# Swaps in a nanobody against RimM

The starting design was a 116-residue nanobody that the modelling could not place reliably on its target, ribosome maturation factor RimM from a Clostridiales bacterium. All structures and binding effects described here were computed, and none was checked by experiment.

Target sequence: MEETLVIGVVAKPQGVRGELKITPYTDDLKRFTKLKSVIIDGKTYSVAGAKALSGFAVISLSGVTDRNAAETFRGKLLRVERKDGAPLKENEFYIADVIGCSLFTESGEKVGVITDVTQAKTDVFTVKTVSGKIMRFPFLKDLLVNADVANFSITVKEKRLKEVGCYED

Starting nanobody: QVQLQESGGGLVQAGGSLRLSCAASGNISGVPMYGWYRQAPGKEREFVAGIARDRTYYADSVKGRFTISRDNAKNTVYLQMNSLKPEDTAVYYCAAESRRDIEFYWGQGTQVTVSS

In silico complex, binder last:
Amino acid sequence: MEETLVIGVVAKPQGVRGELKITPYTDDLKRFTKLKSVIIDGKTYSVAGAKALSGFAVISLSGVTDRNAAETFRGKLLRVERKDGAPLKENEFYIADVIGCSLFTESGEKVGVITDVTQAKTDVFTVKTVSGKIMRFPFLKDLLVNADVANFSITVKEKRLKEVGCYED
Amino acid sequence: QVQLQESGGGLVQAGGSLRLSCAASGNISGVPMYGWYRQAPGKEREFVAGIARDRTYYADSVKGRFTISRDNAKNTVYLQMNSLKPEDTAVYYCAAESRRDIEFYWGQGTQVTVSS
Repeated sequence: MEETLVIGVVAKPQGVRGELKITPYTDDLKRFTKLKSVIIDGKTYSVAGAKALSGFAVISLSGVTDRNAAETFRGKLLRVERKDGAPLKENEFYIADVIGCSLFTESGEKVGVITDVTQAKTDVFTVKTVSGKIMRFPFLKDLLVNADVANFSITVKEKRLKEVGCYED
Repeated sequence: QVQLQESGGGLVQAGGSLRLSCAASGNISGVPMYGWYRQAPGKEREFVAGIARDRTYYADSVKGRFTISRDNAKNTVYLQMNSLKPEDTAVYYCAAESRRDIEFYWGQGTQVTVSS
């Protein structure tokens, strides 16, 4: 069981007083306004302030008060302890919980195993199929039938998967 | 690394039953799912049944006829195959799905032949 969860990545310094622009790995941007601390490169930082904006968050960390200090965080992942993660909405899951999950269709057919997630506006899941092929699909909200991460399984609508999935080669 | 060894395949008449076994060894701690797959000549390997911590999964073509189970004390996964049809003829593979390695580990396969 992982001790920490990734909740976003530092995109860049924001402004001149040490704020950080965060690309979130969750749709619920308000979670950033409730954070008291974050873990970056294994070190815990107190969150001095946070704002949720359209499509991103801006946070300030105690002790990070100018742009040069903020620049050292560019590209680094923000983590929280799993116990400190915000409650998930129904069928919501953390990125760390989806890699390694089996992908099924609603008819019970197994597509493969999720091997990677490329984070973007719409996350792209990479699947190694049962036949050994590589397939990718954007994880659209209307695809999901069920997420059962305790049993390492995600079920999606077969028709939608065929519409949006793309095989390599 | 996970090692898997299947047994129990053979020749059986339509309507008959077989029980496949898959003994797992190696670094099997935390394997989230074991499964049975099959490959008929000229076809792609397909999923048959899977067993996770709390749940089992079946392809539609085998629901009601096949049962997957496991014995954690023996680190062995079973596939009970009842009401066999000629269409079930294939090489049956056991697989372990490693979340840590993001990889399928496969057994050598065992032949099941269902004659009419």

Residues are numbered sequentially along each chain, without an antibody numbering scheme. Each mutant was built on the baseline, the best design up to that point, and compared with it.

## Arginine 53 to glycine

Arg53, in the nanobody's CDR2 loop, had no dependable contacts while the pose was unsettled. Changing it to glycine was predicted to impair binding, and the swap was dropped. The mutant's placement was also uncertain, so contacts could not explain the loss.

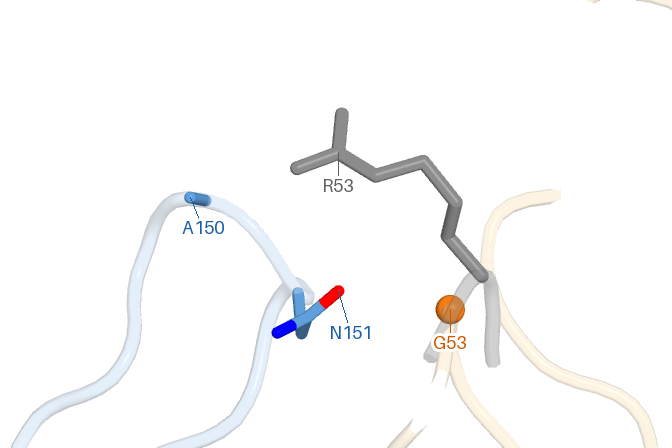
Arginine 53 to glycine with target Ala150 and Asn151, showing the old side chain in gray, the new residue in orange and the target in blue. In every panel, a dashed line is a polar contact in that particular model; only those that persist from model to model count as bonds in the text.

## Tyrosine 57 to aspartate, arginine 99 to tryptophan, isoleucine 102 to glutamine

This mutant changed Tyr57 in CDR2 and Arg99 and Ile102 in CDR3, none with known partners. The modelled interaction got weaker, and the baseline stayed. No clear pose emerged, and the effects of changing charge, bulk and polarity together could not be separated.

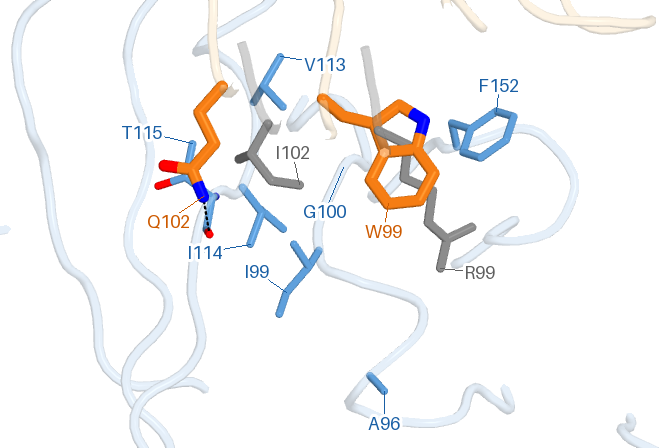
Arginine 99 to tryptophan and isoleucine 102 to glutamine, with target residues including Ile99, Val113, Thr115 and Phe152.

## Isoleucine 102 to proline

Binder Ile102, still without defined contacts, was next changed alone, to proline. The result was a predicted loss, and isoleucine was kept. Proline restricts the backbone and may have distorted CDR3, but the pose was too uncertain to tell.

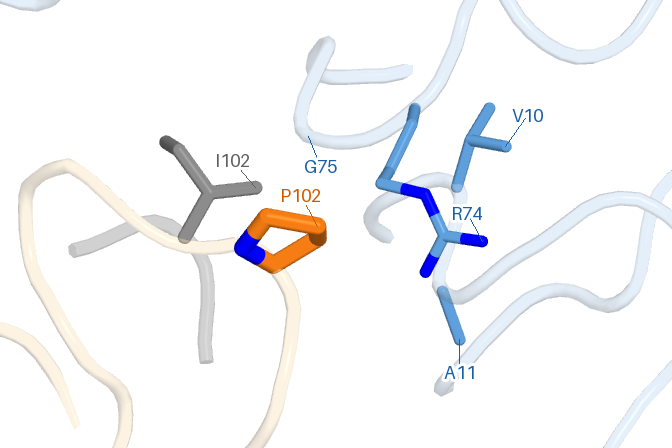
Isoleucine 102 to proline, with target Val10, Ala11, Arg74 and Gly75.

## Tyrosine 58 to phenylalanine

This swap removed the hydroxyl from CDR2 Tyr58, which had no established partner. Predicted binding was about the same, and the baseline was retained. The nanobody still lacked a settled position, and nothing suggested that the hydroxyl mattered.

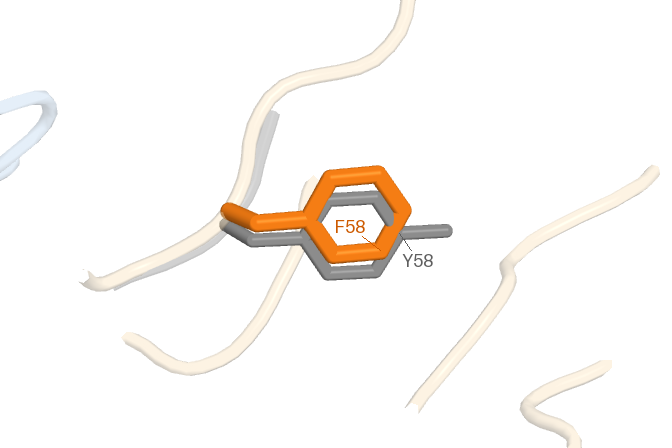
Tyrosine 58 to phenylalanine, with no target residue close enough to draw.

## Alanine 59 to glutamate

Ala59 in CDR2, likewise without known contacts, gave way to a longer, negatively charged side chain. The modelled interaction was essentially unchanged, so alanine stayed. With the pose still unresolved, no partner could be assigned to the new charge.

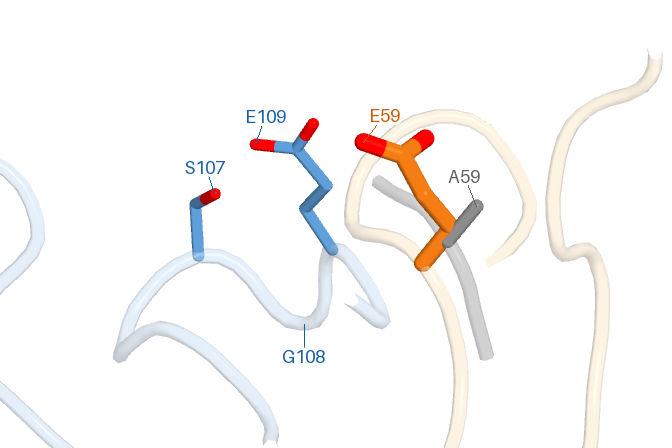
Alanine 59 to glutamate, with target Ser107, Gly108 and Glu109.

## Tyrosine 57 to valine, tyrosine 58 to phenylalanine, arginine 99 to lysine

The binder's Tyr57, Tyr58 and Arg99 had no reliable contacts before these swaps. Together they were predicted to destabilize the complex and were discarded. The pose remained doubtful. Phe58 had been neutral alone, which pointed tentatively to Val57, Lys99 or the combination.

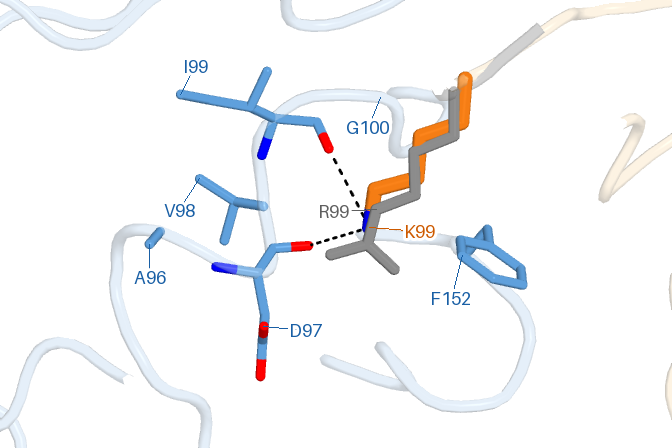
Arginine 99 to lysine, with target residues including Asp97, Ile99, Gly100 and Phe152.

## Methionine 33 to isoleucine

Met33 lay in CDR1, with no target neighbour that could be trusted. Isoleucine here was predicted to improve binding, and this mutant became the baseline.

The nanobody now had a defined pose, with Ile33 resting against target Phe152. Both side chains are hydrophobic, but isoleucine is branched and less flexible than methionine. It may have offered the aromatic ring a firmer surface or helped shape CDR1.

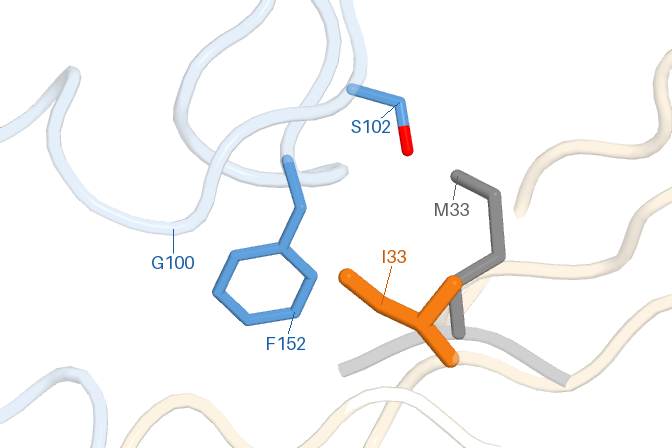
Methionine 33 to isoleucine, with target Gly100, Ser102 and Phe152.

## Alanine 52 to threonine

Ala52 in CDR2 only grazed target Asn151 and Phe152. Threonine brought a large predicted loss and was rejected. The nanobody could no longer be placed with confidence. The likely reason was crowding, since a branched side chain may not have fitted where CDR2 approached this target loop.

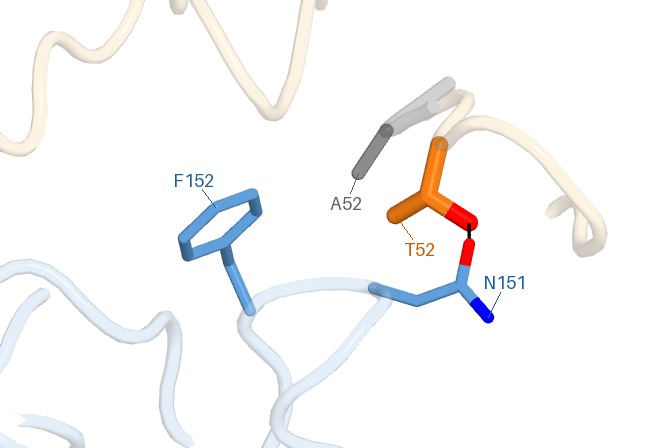
Alanine 52 to threonine, with target Asn151 and Phe152.

## Tyrosine 57 to threonine

Binder Tyr57 lay against target Phe104 and Ser153 and hydrogen-bonded to the serine. With threonine in its place, the modelled interaction got stronger, and the swap was carried forward.

Thr57 kept the contact with target Phe104 but gave up Ser153. Binder Arg55 now pressed against that serine and formed hydrogen bonds to it and to target Asn146. Removing the ring plausibly made room for the arginine. Small size may not have been the whole story: aspartate and valine here had accompanied predicted losses, though alongside other swaps and before the pose settled.

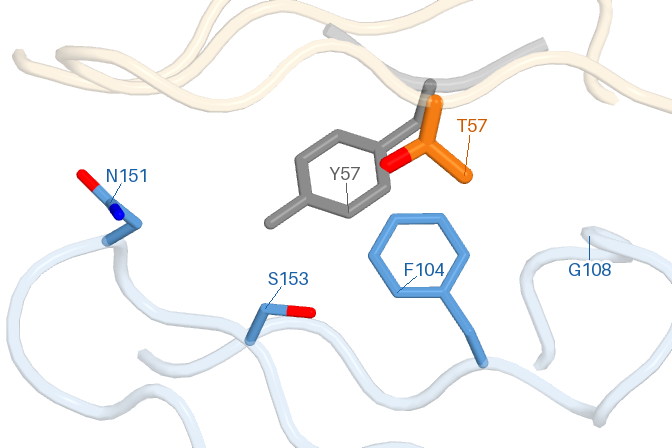
Tyrosine 57 to threonine, with target Phe104, Gly108, Asn151 and Ser153.

## Phenylalanine 104 to leucine

The nanobody's own Phe104, in CDR3, sat against target Val113. Leucine was predicted to destabilize the complex greatly, so phenylalanine stayed. The pose became unreliable again. Leucine is also hydrophobic, which suggested that this spot needed the breadth and flat shape of the ring.

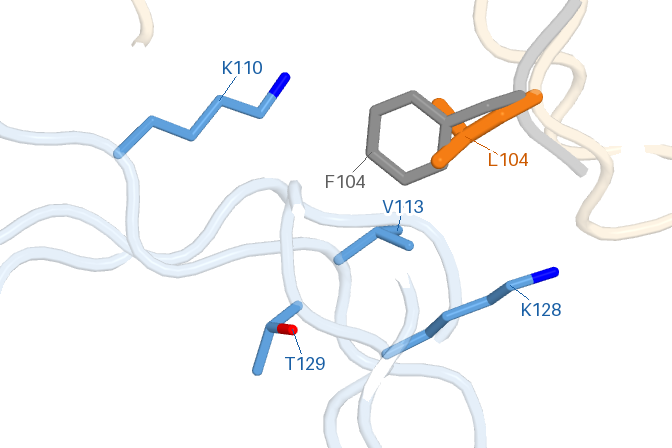
Binder phenylalanine 104 to leucine, with target Lys110, Val113, Lys128 and Thr129.

## Glutamate 103 to aspartate

Glu103 in CDR3 made only glancing contact with target Lys128. Shortening it to aspartate left predicted binding about level, and the swap was not adopted.

Asp103 did form a salt bridge with Lys128, and binder Ile102 gained contact with target Gly100. An exposed charge pair competes with water and can contribute little, which may be why the extra contacts gave no clear benefit.

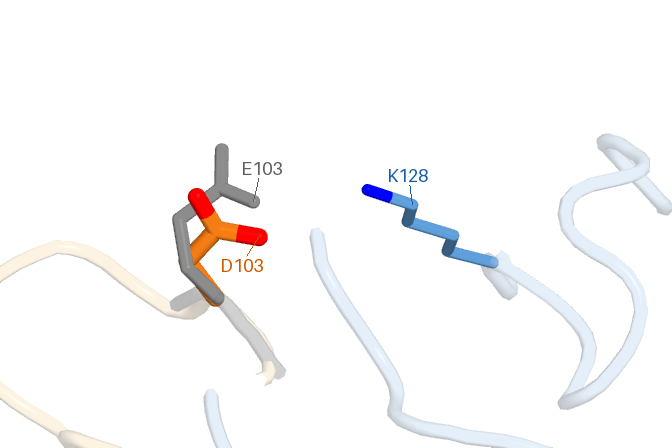
Glutamate 103 to aspartate, with target Lys128.

## Aspartate 54 to glutamine, alanine 59 to asparagine, isoleucine 102 to leucine

In CDR2, Asp54 made a backbone hydrogen bond to target Asn151, and Ala59 brushed target Ser107 and Gly108. In CDR3, Ile102 nestled against target Ile99, Val113 and Thr115. The combined swaps gave a large predicted gain, and all were carried into the baseline.

Gln54 preserved the backbone bond, Asn59 also came within reach of target Glu109, and Leu102 kept Ile99 and Thr115 while losing Val113. Binder Arg55 newly leaned against target Asp148. Removing the negative charge at position 54 may have eased the approach to that aspartate, but this mutant could not assign credit to any one swap.

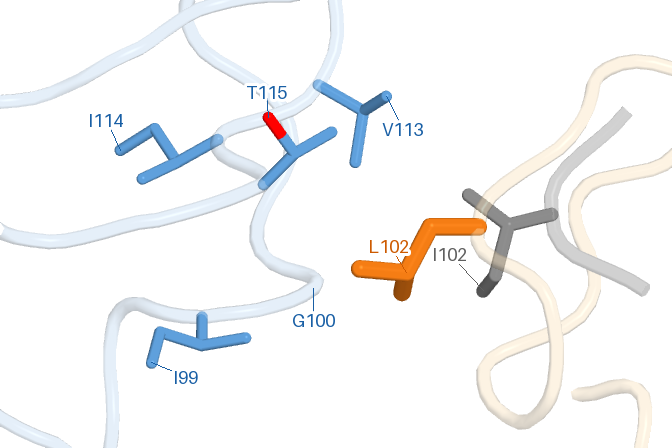
Isoleucine 102 to leucine, with target Ile99, Gly100, Val113, Ile114 and Thr115.

## Asparagine 59 to alanine

Binder Asn59, in light contact with target Ser107, Gly108 and Glu109, was returned to alanine. The reversal was predicted to impair binding, and asparagine was kept.

Ala59 skimmed the same residues, so the contacts did not explain the difference. The comparison did show that Asn59 contributed to predicted binding in this baseline.

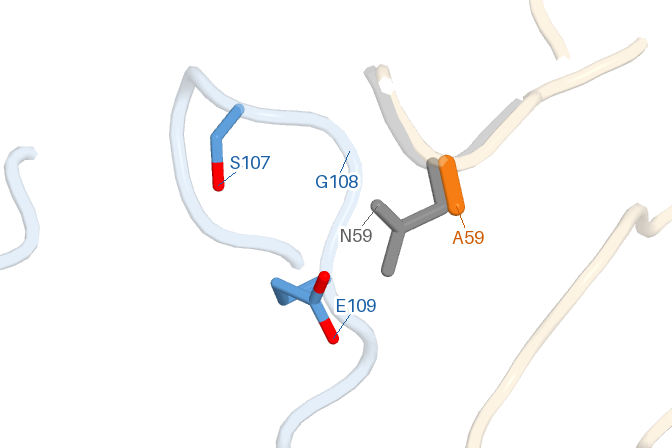
Asparagine 59 to alanine, with target Ser107, Gly108 and Glu109.

## Alanine 52 to lysine, arginine 55 to tryptophan, phenylalanine 104 to glutamate

Binder Ala52 lay just within reach of target Asn151 and Phe152. Arg55 stretched along target Asp148, Asn151 and Ser153, with a salt bridge to the aspartate and a hydrogen bond to the serine. Binder Phe104 contacted target Lys110, Val113 and Val130. With all three replaced, the modelled interaction got much weaker, and the baseline stood.

No trustworthy pose remained. Lysine may have crowded position 52, tryptophan could not supply a salt bridge, and glutamate put charge beside valines. Any of these could have contributed.

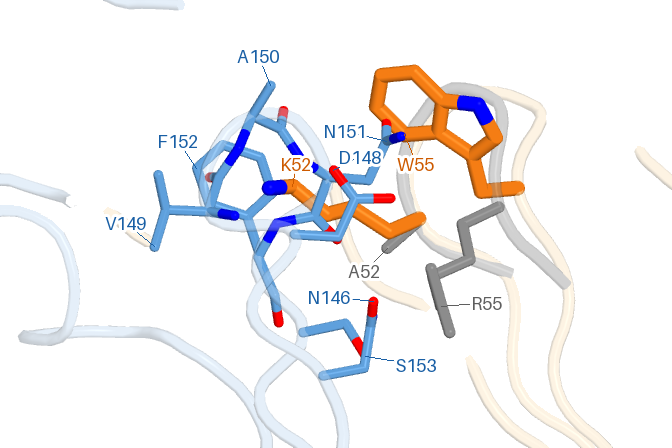
Arginine 55 to tryptophan and alanine 52 to lysine, with target residues including Asp148, Asn151, Phe152 and Ser153.

## Arginine 53 to histidine

Binder Arg53 hydrogen-bonded to the backbone of target Ala150 and lay against target Phe152. Histidine was predicted to impair binding severely and was not kept.

His53 held on to Phe152 but lost the hydrogen bond. The shorter side chain probably could not reach the Ala150 backbone, a reading consistent with the earlier predicted loss for glycine.

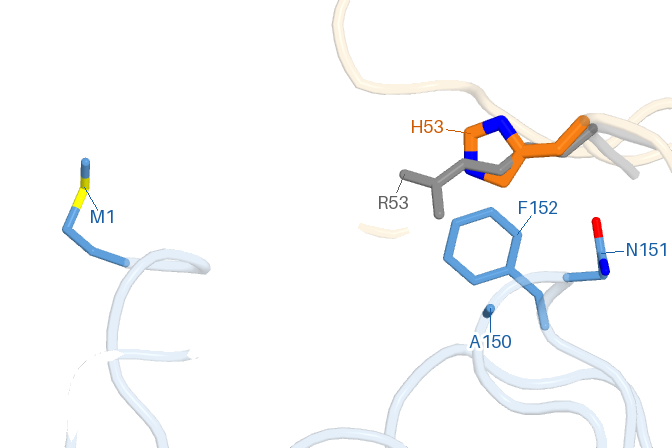
Arginine 53 to histidine, with target Met1, Ala150, Asn151 and Phe152.

## Arginine 53 to isoleucine, arginine 55 to lysine, phenylalanine 104 to arginine

Binder Arg53 engaged target Ala150 and Phe152, and Arg55 engaged Asp148, Asn151 and Ser153. Binder Phe104 covered target Lys110, Val113 and Val130. Changing them together produced a large predicted loss, and the mutant was set aside.

Its placement was uncertain, and no single cause could be isolated. Isoleucine has no side-chain hydrogen-bond donor, lysine lacks arginine's broad bonding group, and Arg104 would have brought positive charge close to target Lys110.

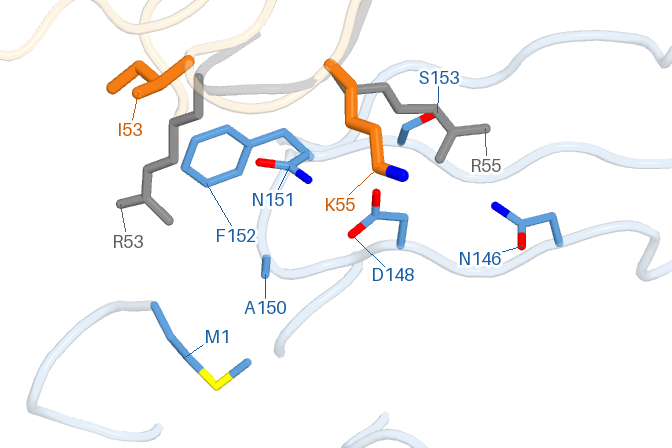
Arginine 55 to lysine and arginine 53 to isoleucine, with target residues including Asp148, Ala150, Phe152 and Ser153.

## The resulting design and what RimM wanted

The best design carried Ile33, Gln54, Thr57, Asn59 and Leu102. It had a confidently modelled interface and was predicted to bind far better than the starting nanobody.

Final nanobody: QVQLQESGGGLVQAGGSLRLSCAASGNISGVPIYGWYRQAPGKEREFVAGIARQRTTYNDSVKGRFTISRDNAKNTVYLQMNSLKPEDTAVYYCAAESRRDLEFYWGQGTQVTVSS

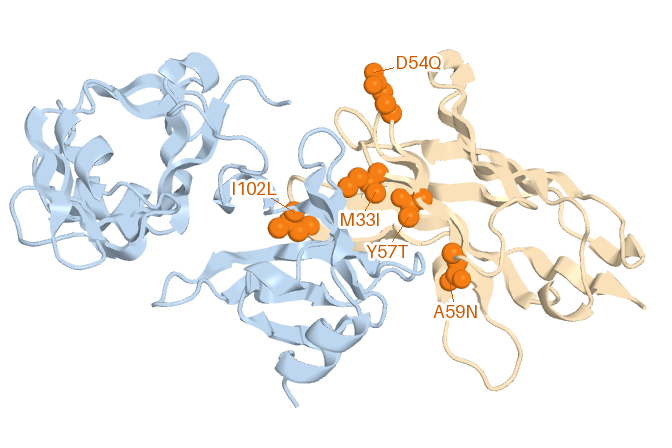
The whole final complex, with the target in pale blue, the binder in pale orange and side chains that differ from the start as orange spheres.

The predictions favored surrounding target Phe152 with the binder's Pro32, a branched hydrophobic Ile33, and the long side chains of Arg53 and Arg99. They favored arginine at 53 for reaching the target's Ala150 backbone. Arg55 suited target Asp148 and Ser153, although it was never swapped alone. Nearby, the models preferred a small alanine at 52, threonine over tyrosine at 57, and asparagine over alanine at 59.

On the neighbouring surface, the predictions favored an aromatic ring at binder position 104, against target Lys110, Val113 and Val130, with hydrophobic Leu102 beside target Ile99 and Thr115. Salt bridges joined binder Glu97, Arg99 and Glu103 to target Lys110, Glu2 and Lys128, respectively, and either acidic residue seemed acceptable at 103. The unchanged framework also took part: Tyr37, Phe47, Asp60 and Trp106 between them met target Phe104, Ser107, Lys110 and Val130.

The changes to avoid, on these predictions, were enlarging binder Ala52, shortening Arg53, putting proline at 102 and removing the ring at 104.